# Changing a minibinder residue by residue against a CopG family protein

The target is a ribbon-helix-helix protein of the CopG family, and the sequence used may cover only part of it.

Target sequence: MKKIIEGRVYNTETAKLLGEYSYSNRTDINYYSEKLYRTKSGAYFLYGEGGPASRYSKQVEQNRWTGGEEIRAMSPQGARAWAEEHLDADKYAEIFGEPEEAGDERVALNLTISAATKAKLEKMREDTGKSMSQIVEDMILAE

Starting design, a helical minibinder of 90 residues: GPSNEEAFKNYIANNPDDLLAFYEEKAEYFLEDSGKDEKALKEYLKIGKEMVEAFKKAGKDKKKQEKIFKKYSKKLKKLYKEAVAKAKAQ

Structure prediction before any mutation:
């Protein structure tokens, strides 16, 4: 299957198949199958297909459904989330590399604060040698 | 509104003859996957007909309709798995 999304080509015949998941079998009205692909340029996409009672069903008339298929472009994060849900750890690592062992995760936090508050955080950084992130975490956890 | 999956299940529960047409269309795939086991196909289509008759008796009773989907989906999945496993052992 070949689809153009936002001026870019996604083609299951030229992309690398990374992994697949199936729900039930093709004789089941609920059957569906999903395949994660990567283009030669490194873009991820999902090819899905399924029966008339699946998430890929299409209404063709007021009272009639058929099976269907689609291609959906995916972010790298979306591709990882799909693989976490549907693939075992070995297959995940084959695609994305071995993830970090569970532990304290670092996440971005985007805030707007007063200039006076920022200046105090900067002074605390200078006085303690800690990063602003460390200072904030220490203040929250000091209860 | 309801998902396509939910809308389709509700439609079929109230129009059960279309469900039998679905299983008859899938007969070729069942034969391929089961190694052309025609005895198992007969049972597959028989269960499909029983499911259709159960929906006709249930009418618009949604609680009975849901029980019918659950019961017969389990029977059809079991039959499929057994037929495929038998074919692989051969």
């Amino acid at each position: 299957m070949k689809k153009i999304i936002e001026g870019r080509v996604y083609n299951t015949e030229t992309a690398k198949l990374l992994g697949e998941y199936s729900y039930s079998n093709r004789t089941d009205i609920n059957y569906y199958s999903e395949k994660l692909y990567r283009t030669k340029s490194g873009a991820y996409f999902l090819y899905g297909e399924g029966g008339p009672a699946s998430r890929y069903s299409k209404q063709v008339e007021q009272n009639r459904w058929t099976g269907g298929e689609e291609i959906r472009a995916m972010s790298p994060q979306g591709a990882r989330a799909w693989a976490e849900e549907h693939l075992d750890a070995d297959k995940y690592a084959e695609i994305f590399g071995e993830p970090e062992e569970a532990g304290d995760e670092r996440v971005a936090l985007n805030l707007t604060i007063s200039a006076a508050t920022k200046a105090k955080l900067e002074k605390m950084r200078e006085d303690t040698g800690k990063s602003m992130s460390q200072i904030v975490e220490d203040m929250i956890l000091a209860e | 509104g309801p998902s396509n999956e939910e809308a389709f299940k509700n439609y079929i529960a109230n129009n059960p003859d279309d469900l039998l047409a679905f299983y008859e269309e899938k007969a070729e795939y069942f034969l391929e996957d089961s190694g052309k086991d025609e005895k198992a196909l007969k049972e597959y289509l028989k269960i499909g007909k029983e499911m259709v008759e159960a929906f006709k008796k249930a009418g618009k009773d949604k609680k009975k309709q849901e029980k019918i989907f659950k019961k017969y989906s389990k029977k059809l999945k079991k039959l499929y798995k057994e037929a495929v496993a038998k074919a692989k052992a051969q």

The site consisted mostly of two target loops, S24 to N30 and P52 to S57, with nearby residues including N63, R64 and W65. All structures and outcomes described here were computed from models of the interface, not measured.

Each candidate made one change to the working design, the best found up to that point, and was compared with it. Residues belong to the binder unless marked as the target's.

## 1. L19I

L19, in helix 2, rested against target I29. With isoleucine there, predicted affinity increased, and L19I entered the working design.

I19 had no steady target contact. Elsewhere, E5 gained a hydrogen bond to the backbone of target R55, and S73 and L76 engaged target D28, while binder Y23 left target I29. The branched side chain may have helped indirectly, by adjusting how the helices sat.

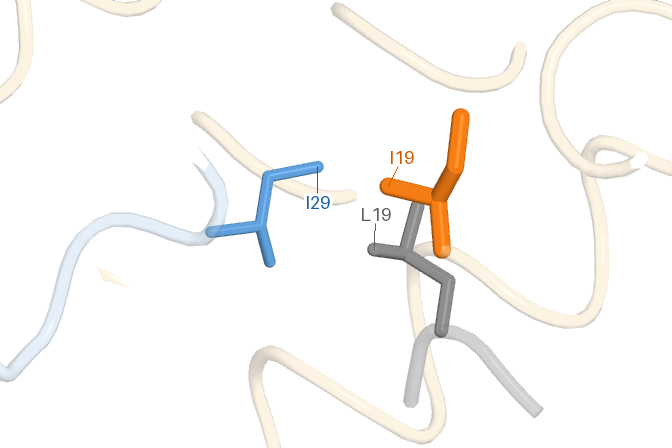
L19I beside target I29, with the old side chain in gray, the new one in orange and target residues in blue. Throughout, dashed lines are the polar contacts of just the one model drawn; the text follows the consensus of the predictions, so the two can differ.

## 2. Y11F

Y11, in helix 1, lay against target N63 and W65. The phenylalanine candidate ranked worse.

The pose shifted: F11 met target I29, P52 and A53 instead, and N4 lost its hold on target S57. The hydroxyl may have helped keep the ring at the polar edge of the site, away from this more hydrophobic patch.

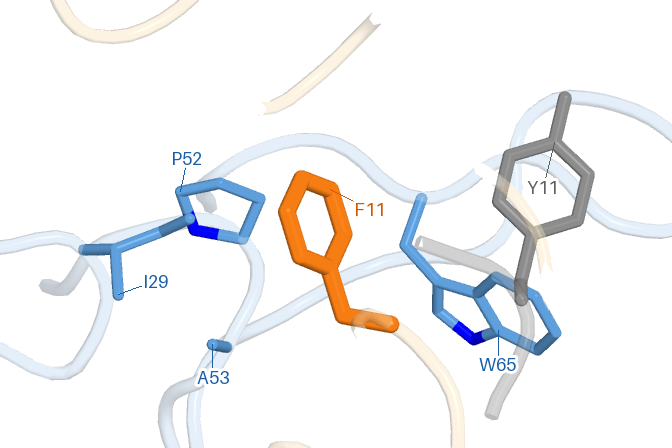
Y11F with target I29, P52, A53 and W65, the old binder overlaid on the new pose.

## 3. N4A

Near the start of helix 1, N4 hydrogen-bonded to the backbone of target S57 and touched target S57 and W65. Alanine was predicted to diminish binding.

A4 only grazed target A53, the binder moved, and E5 lost its contacts with the same loop. A methyl group cannot hydrogen-bond, so the helix probably lost a polar anchor.

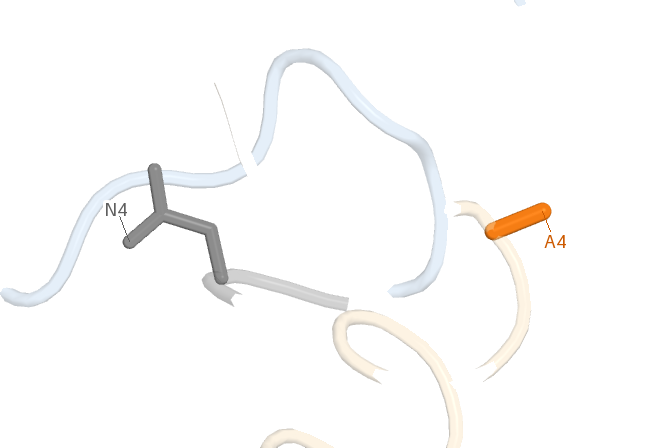
N4A, with the old binder overlaid on the new pose and no target residue near enough to draw.

## 4. L76H

L76, in helix 4, leaned on target D28. Histidine at this position underperformed in silico.

H76 formed hydrogen bonds to target T27 and the backbone of target T27 and D28, but Y80 lost contact with target T27. The new bonds perhaps failed to repay that loss and the cost of taking polar groups out of water.

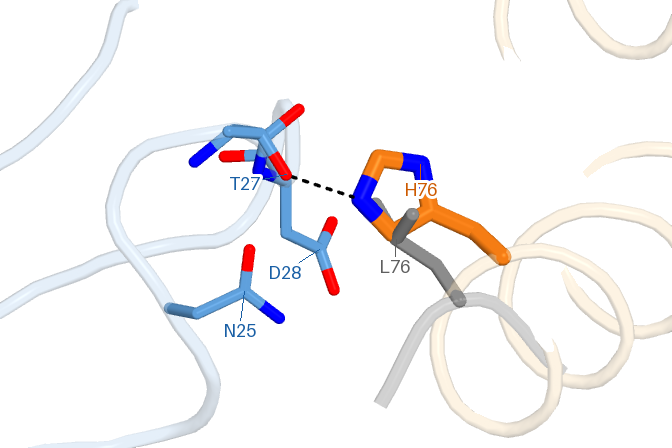
L76H near target N25, T27 and D28.

## 5. A7G

The methyl group of A7, in helix 1, sat against target W65. By the model, the glycine candidate was much less likely to bind.

G7 hardly reached the tryptophan, and S73 and L76 let go of target D28. Glycine removes nonpolar surface and tends to loosen helices, and both effects may have contributed.

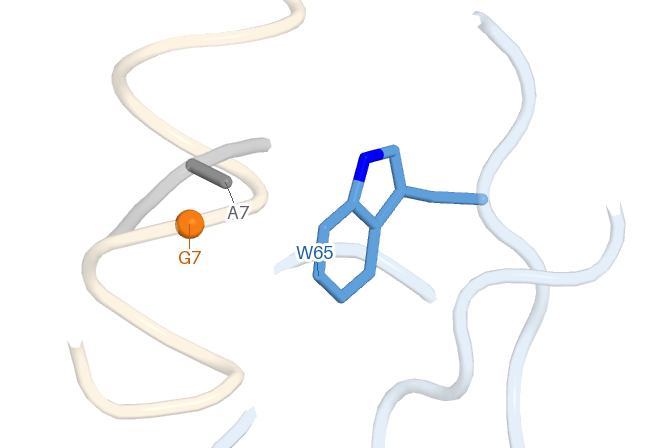
A7G beside target W65.

## 6. K9Y

K9, also in helix 1, touched target A53. Predicted affinity decreased when tyrosine took its place.

Y9 found no lasting partner. The pose shifted, bringing Y11 to target R64 but pulling N4 from target S57 and W65. A rigid ring may have been unable to follow the path of the flexible lysine.

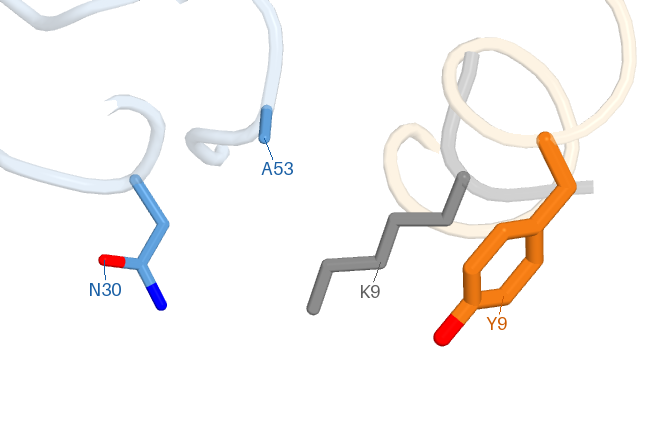
K9Y near target N30 and A53.

## 7. M51E

M51, in helix 3, made only glancing contact with target I29. The glutamate candidate outperformed the working design in silico, so M51E was carried forward alongside L19I.

E51 had no steady contact with the target, and nothing else was gained or lost. The contacts do not explain this result.

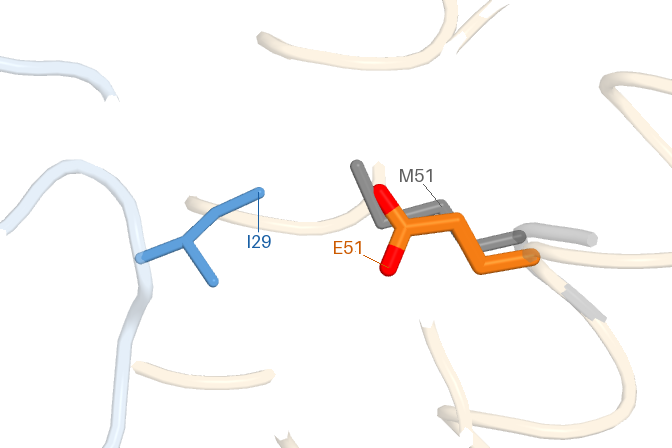
M51E with target I29.

## 8. F8I

From helix 1, F8 nestled among target I29, P52, A53 and W65. Isoleucine ranked far worse.

I8 reached only target S57 and W65, and the neighboring N4 and E5 also lost contacts. Hydrophobicity alone seemed insufficient here: the broad, flat ring probably bridged the two loops in a way that a shorter, branched side chain could not.

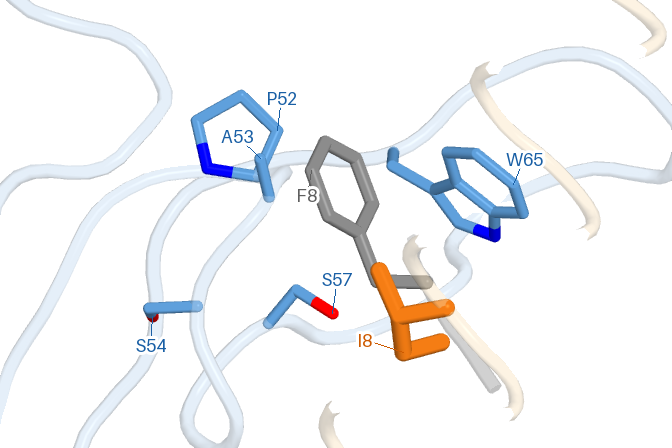
F8I with target P52, A53, S54, S57 and W65, the old binder overlaid on the new pose.

## 9. A7D

A7, the small residue facing target W65, was next changed to aspartate. The model judged this candidate less likely to bind.

D7 still touched the tryptophan. G1 gained a backbone hydrogen bond to target R55, while N4 lost contact with target W65. A carboxylate is a poor partner for an aromatic face, and aspartate, like glycine, favors helices less than alanine does, which could account for both results at this position.

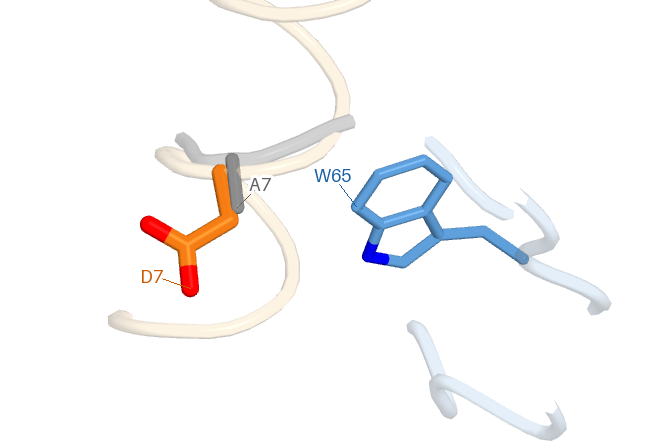
A7D beside target W65.

## 10. K9E

This change reversed the charge of K9, which lay against target A53. It was predicted to diminish binding sharply.

Like tyrosine, E9 made no steady contact. F8 also came away from target I29, L76 from target D28, and N4 from target W65. Losing the lysine's reach may explain both replacements, and repulsion from E5, one helical turn away, may have added to the cost here.

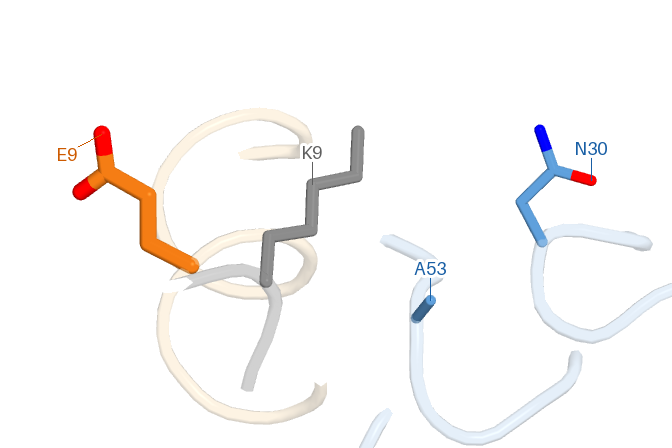
K9E near target N30 and A53.

## 11. F22Y

F22, in helix 2, contacted target D28, I29 and P52. Adding a hydroxyl greatly increased predicted affinity, and F22Y joined L19I and M51E in the working design.

Y22 stayed against target I29 and P52 and hydrogen-bonded to the backbone of target W65. I19 now reached target I29, although N4 slipped off target W65. Tyrosine probably succeeded by keeping the ring's nonpolar fit while adding a polar link at its tip.

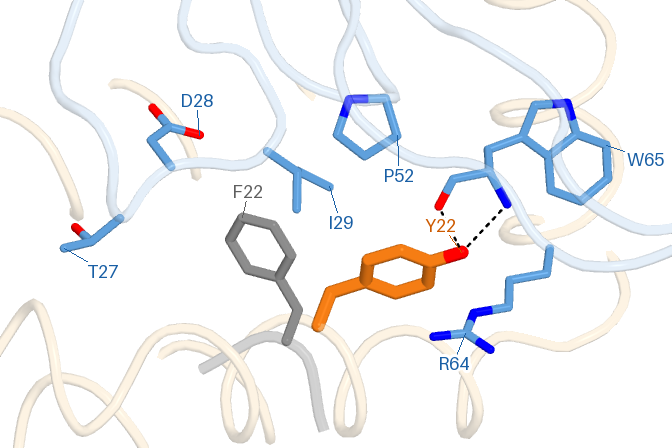
F22Y among target T27, D28, I29, P52, R64 and W65.

## 12. Y22W

Y22, with its ring on target I29 and P52 and its bond to the target W65 backbone, was enlarged to tryptophan. This candidate underperformed by a wide margin in silico.

W22 touched target D28, I29 and P52 but bonded to the backbone of target T27 instead, and I19 lost target I29. Since neither phenylalanine nor tryptophan made the bond to target W65, tyrosine's advantage likely lay in that particular link.

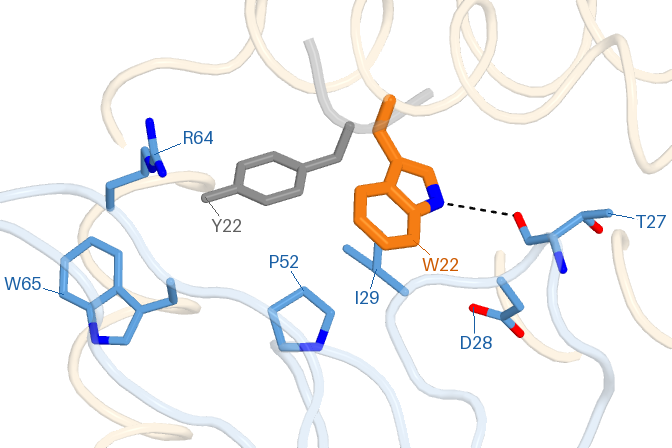
Y22W among target T27, D28, I29, P52, R64 and W65.

## 13. Y11L

Y11, still against target N63 and W65, was replaced by leucine. Predicted affinity decreased steeply.

L11 kept only target W65, and the pose shifted. D18 gained a salt bridge to target R64, but N4 lost target S57 and K58. Both leucine and phenylalanine lost target N63 and moved the binder, suggesting that tyrosine's full length and polar tip helped set its position.

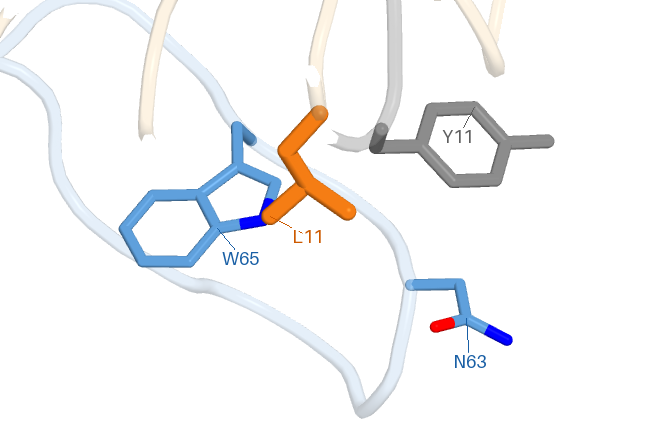
Y11L beside target N63 and W65.

## 14. N4D

N4 hydrogen-bonded to the target S57 backbone and touched target S57 and K58. Aspartate ranked about the same, and N4 was retained.

D4 lay along target S57, K58 and Q59, bonding to the backbone of target Q59 and, through its own backbone, to target W65. G1 also gained backbone bonds to the loop. Unlike alanine, aspartate apparently offered an equivalent polar anchor, though the extra bonds brought no net benefit.

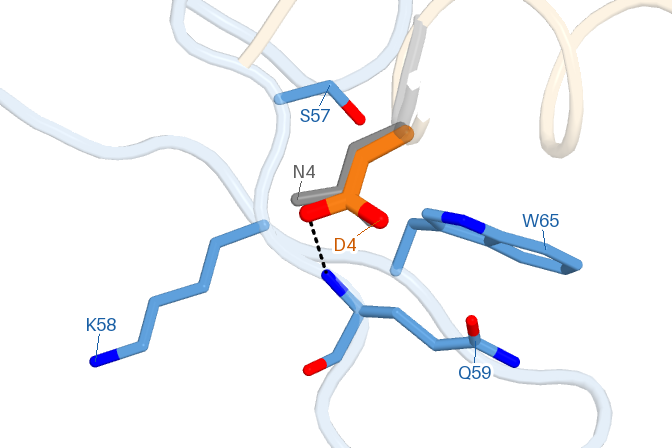
N4D with target S57, K58, Q59 and W65.

## 15. E5F

E5, in helix 1, ran along target A53, S54 and R55 and hydrogen-bonded to the backbone of that arginine. With phenylalanine, the design was far less likely to bind, by the model.

F5 kept target A53 and S54 but lost target R55, while N4, I19 and S73 also shed contacts. A bulky ring with no hydrogen-bonding group probably suited this polar loop poorly.

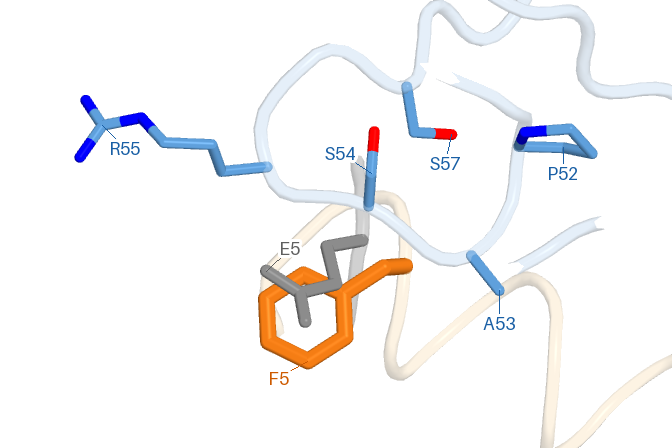
E5F beside target P52, A53, S54, R55 and S57.

## 16. E5K

The same glutamate, bonded to the target R55 backbone, was changed to lysine. The candidate ranked worse.

K5 likewise touched only target A53 and S54, and S73 lost target N30. Lysine cannot accept a hydrogen bond from a backbone amide, and its positive charge may have been unwelcome near the arginine.

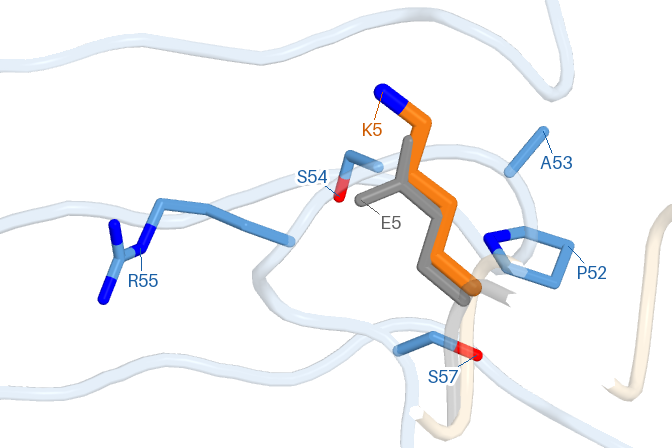
E5K beside target P52, A53, S54, R55 and S57.

## 17. E5Q

E5, lying along target A53, S54 and R55, was exchanged for its neutral counterpart, glutamine. Predicted affinity was essentially unchanged, so E5 stayed.

Q5 touched the same residues and hydrogen-bonded to the backbone of target A53 instead. The negative charge thus seemed dispensable, provided the side chain kept its shape and a bond to the loop.

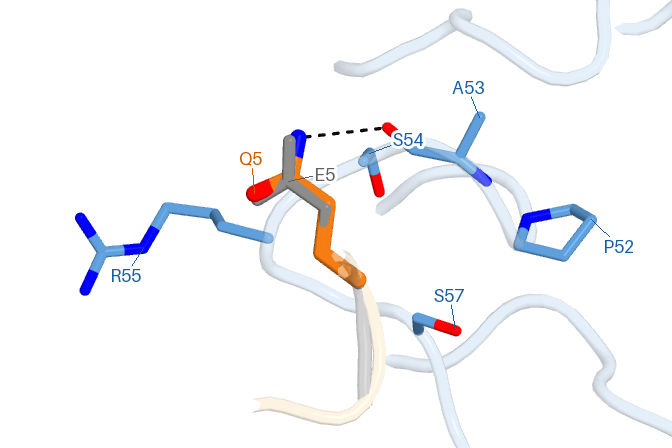
E5Q beside target P52, A53, S54, R55 and S57.

## The best design and what the target favors

The best design combined L19I, M51E and F22Y. It ranked far better than the starting design, and its interface was predicted with confidence.

Final sequence: GPSNEEAFKNYIANNPDDILAYYEEKAEYFLEDSGKDEKALKEYLKIGKEEVEAFKKAGKDKKKQEKIFKKYSKKLKKLYKEAVAKAKAQ

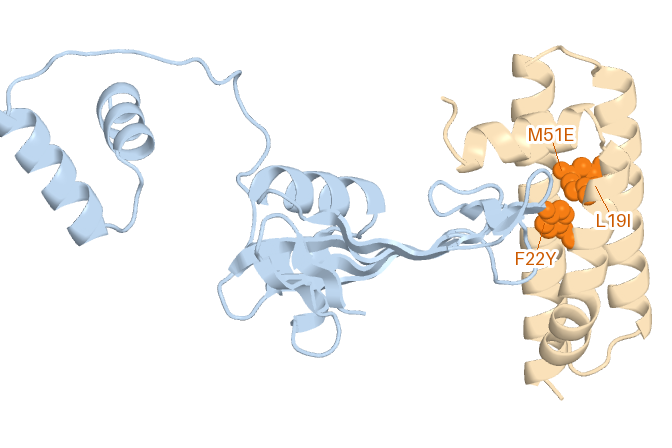
The final complex, with the target in pale blue, the binder in pale orange and the changed side chains as orange spheres.

The predictions favor aromatic side chains around target I29, P52 and W65: phenylalanine at binder position 8, tyrosine at 11, and tyrosine at 22, where it can bond to the target's backbone. Along helix 1, they favor a small helix-forming alanine at 7, lysine at 9, and polar partners for the target's loop, namely asparagine or aspartate at 4 and glutamate or glutamine at 5. Isoleucine at 19 and glutamate at 51 were preferred for less evident reasons, and leucine at 76 was preferred to histidine.

In the final model, E32 and D33 formed salt bridges with target R26, and K26, F30, Y44 and Y80 surrounded target T27. These positions were never varied, so their importance remains untested.

The predictions argue against aliphatic replacements for the rings at 8 and 11, tryptophan at 22, glycine or aspartate at 7, alanine at 4, a ring or positive charge at 5, and a ring or negative charge at 9. They also caution against adding hydrogen bonds at the expense of existing contacts, since the largest gain came from adding one while the ring kept its hydrophobic partners.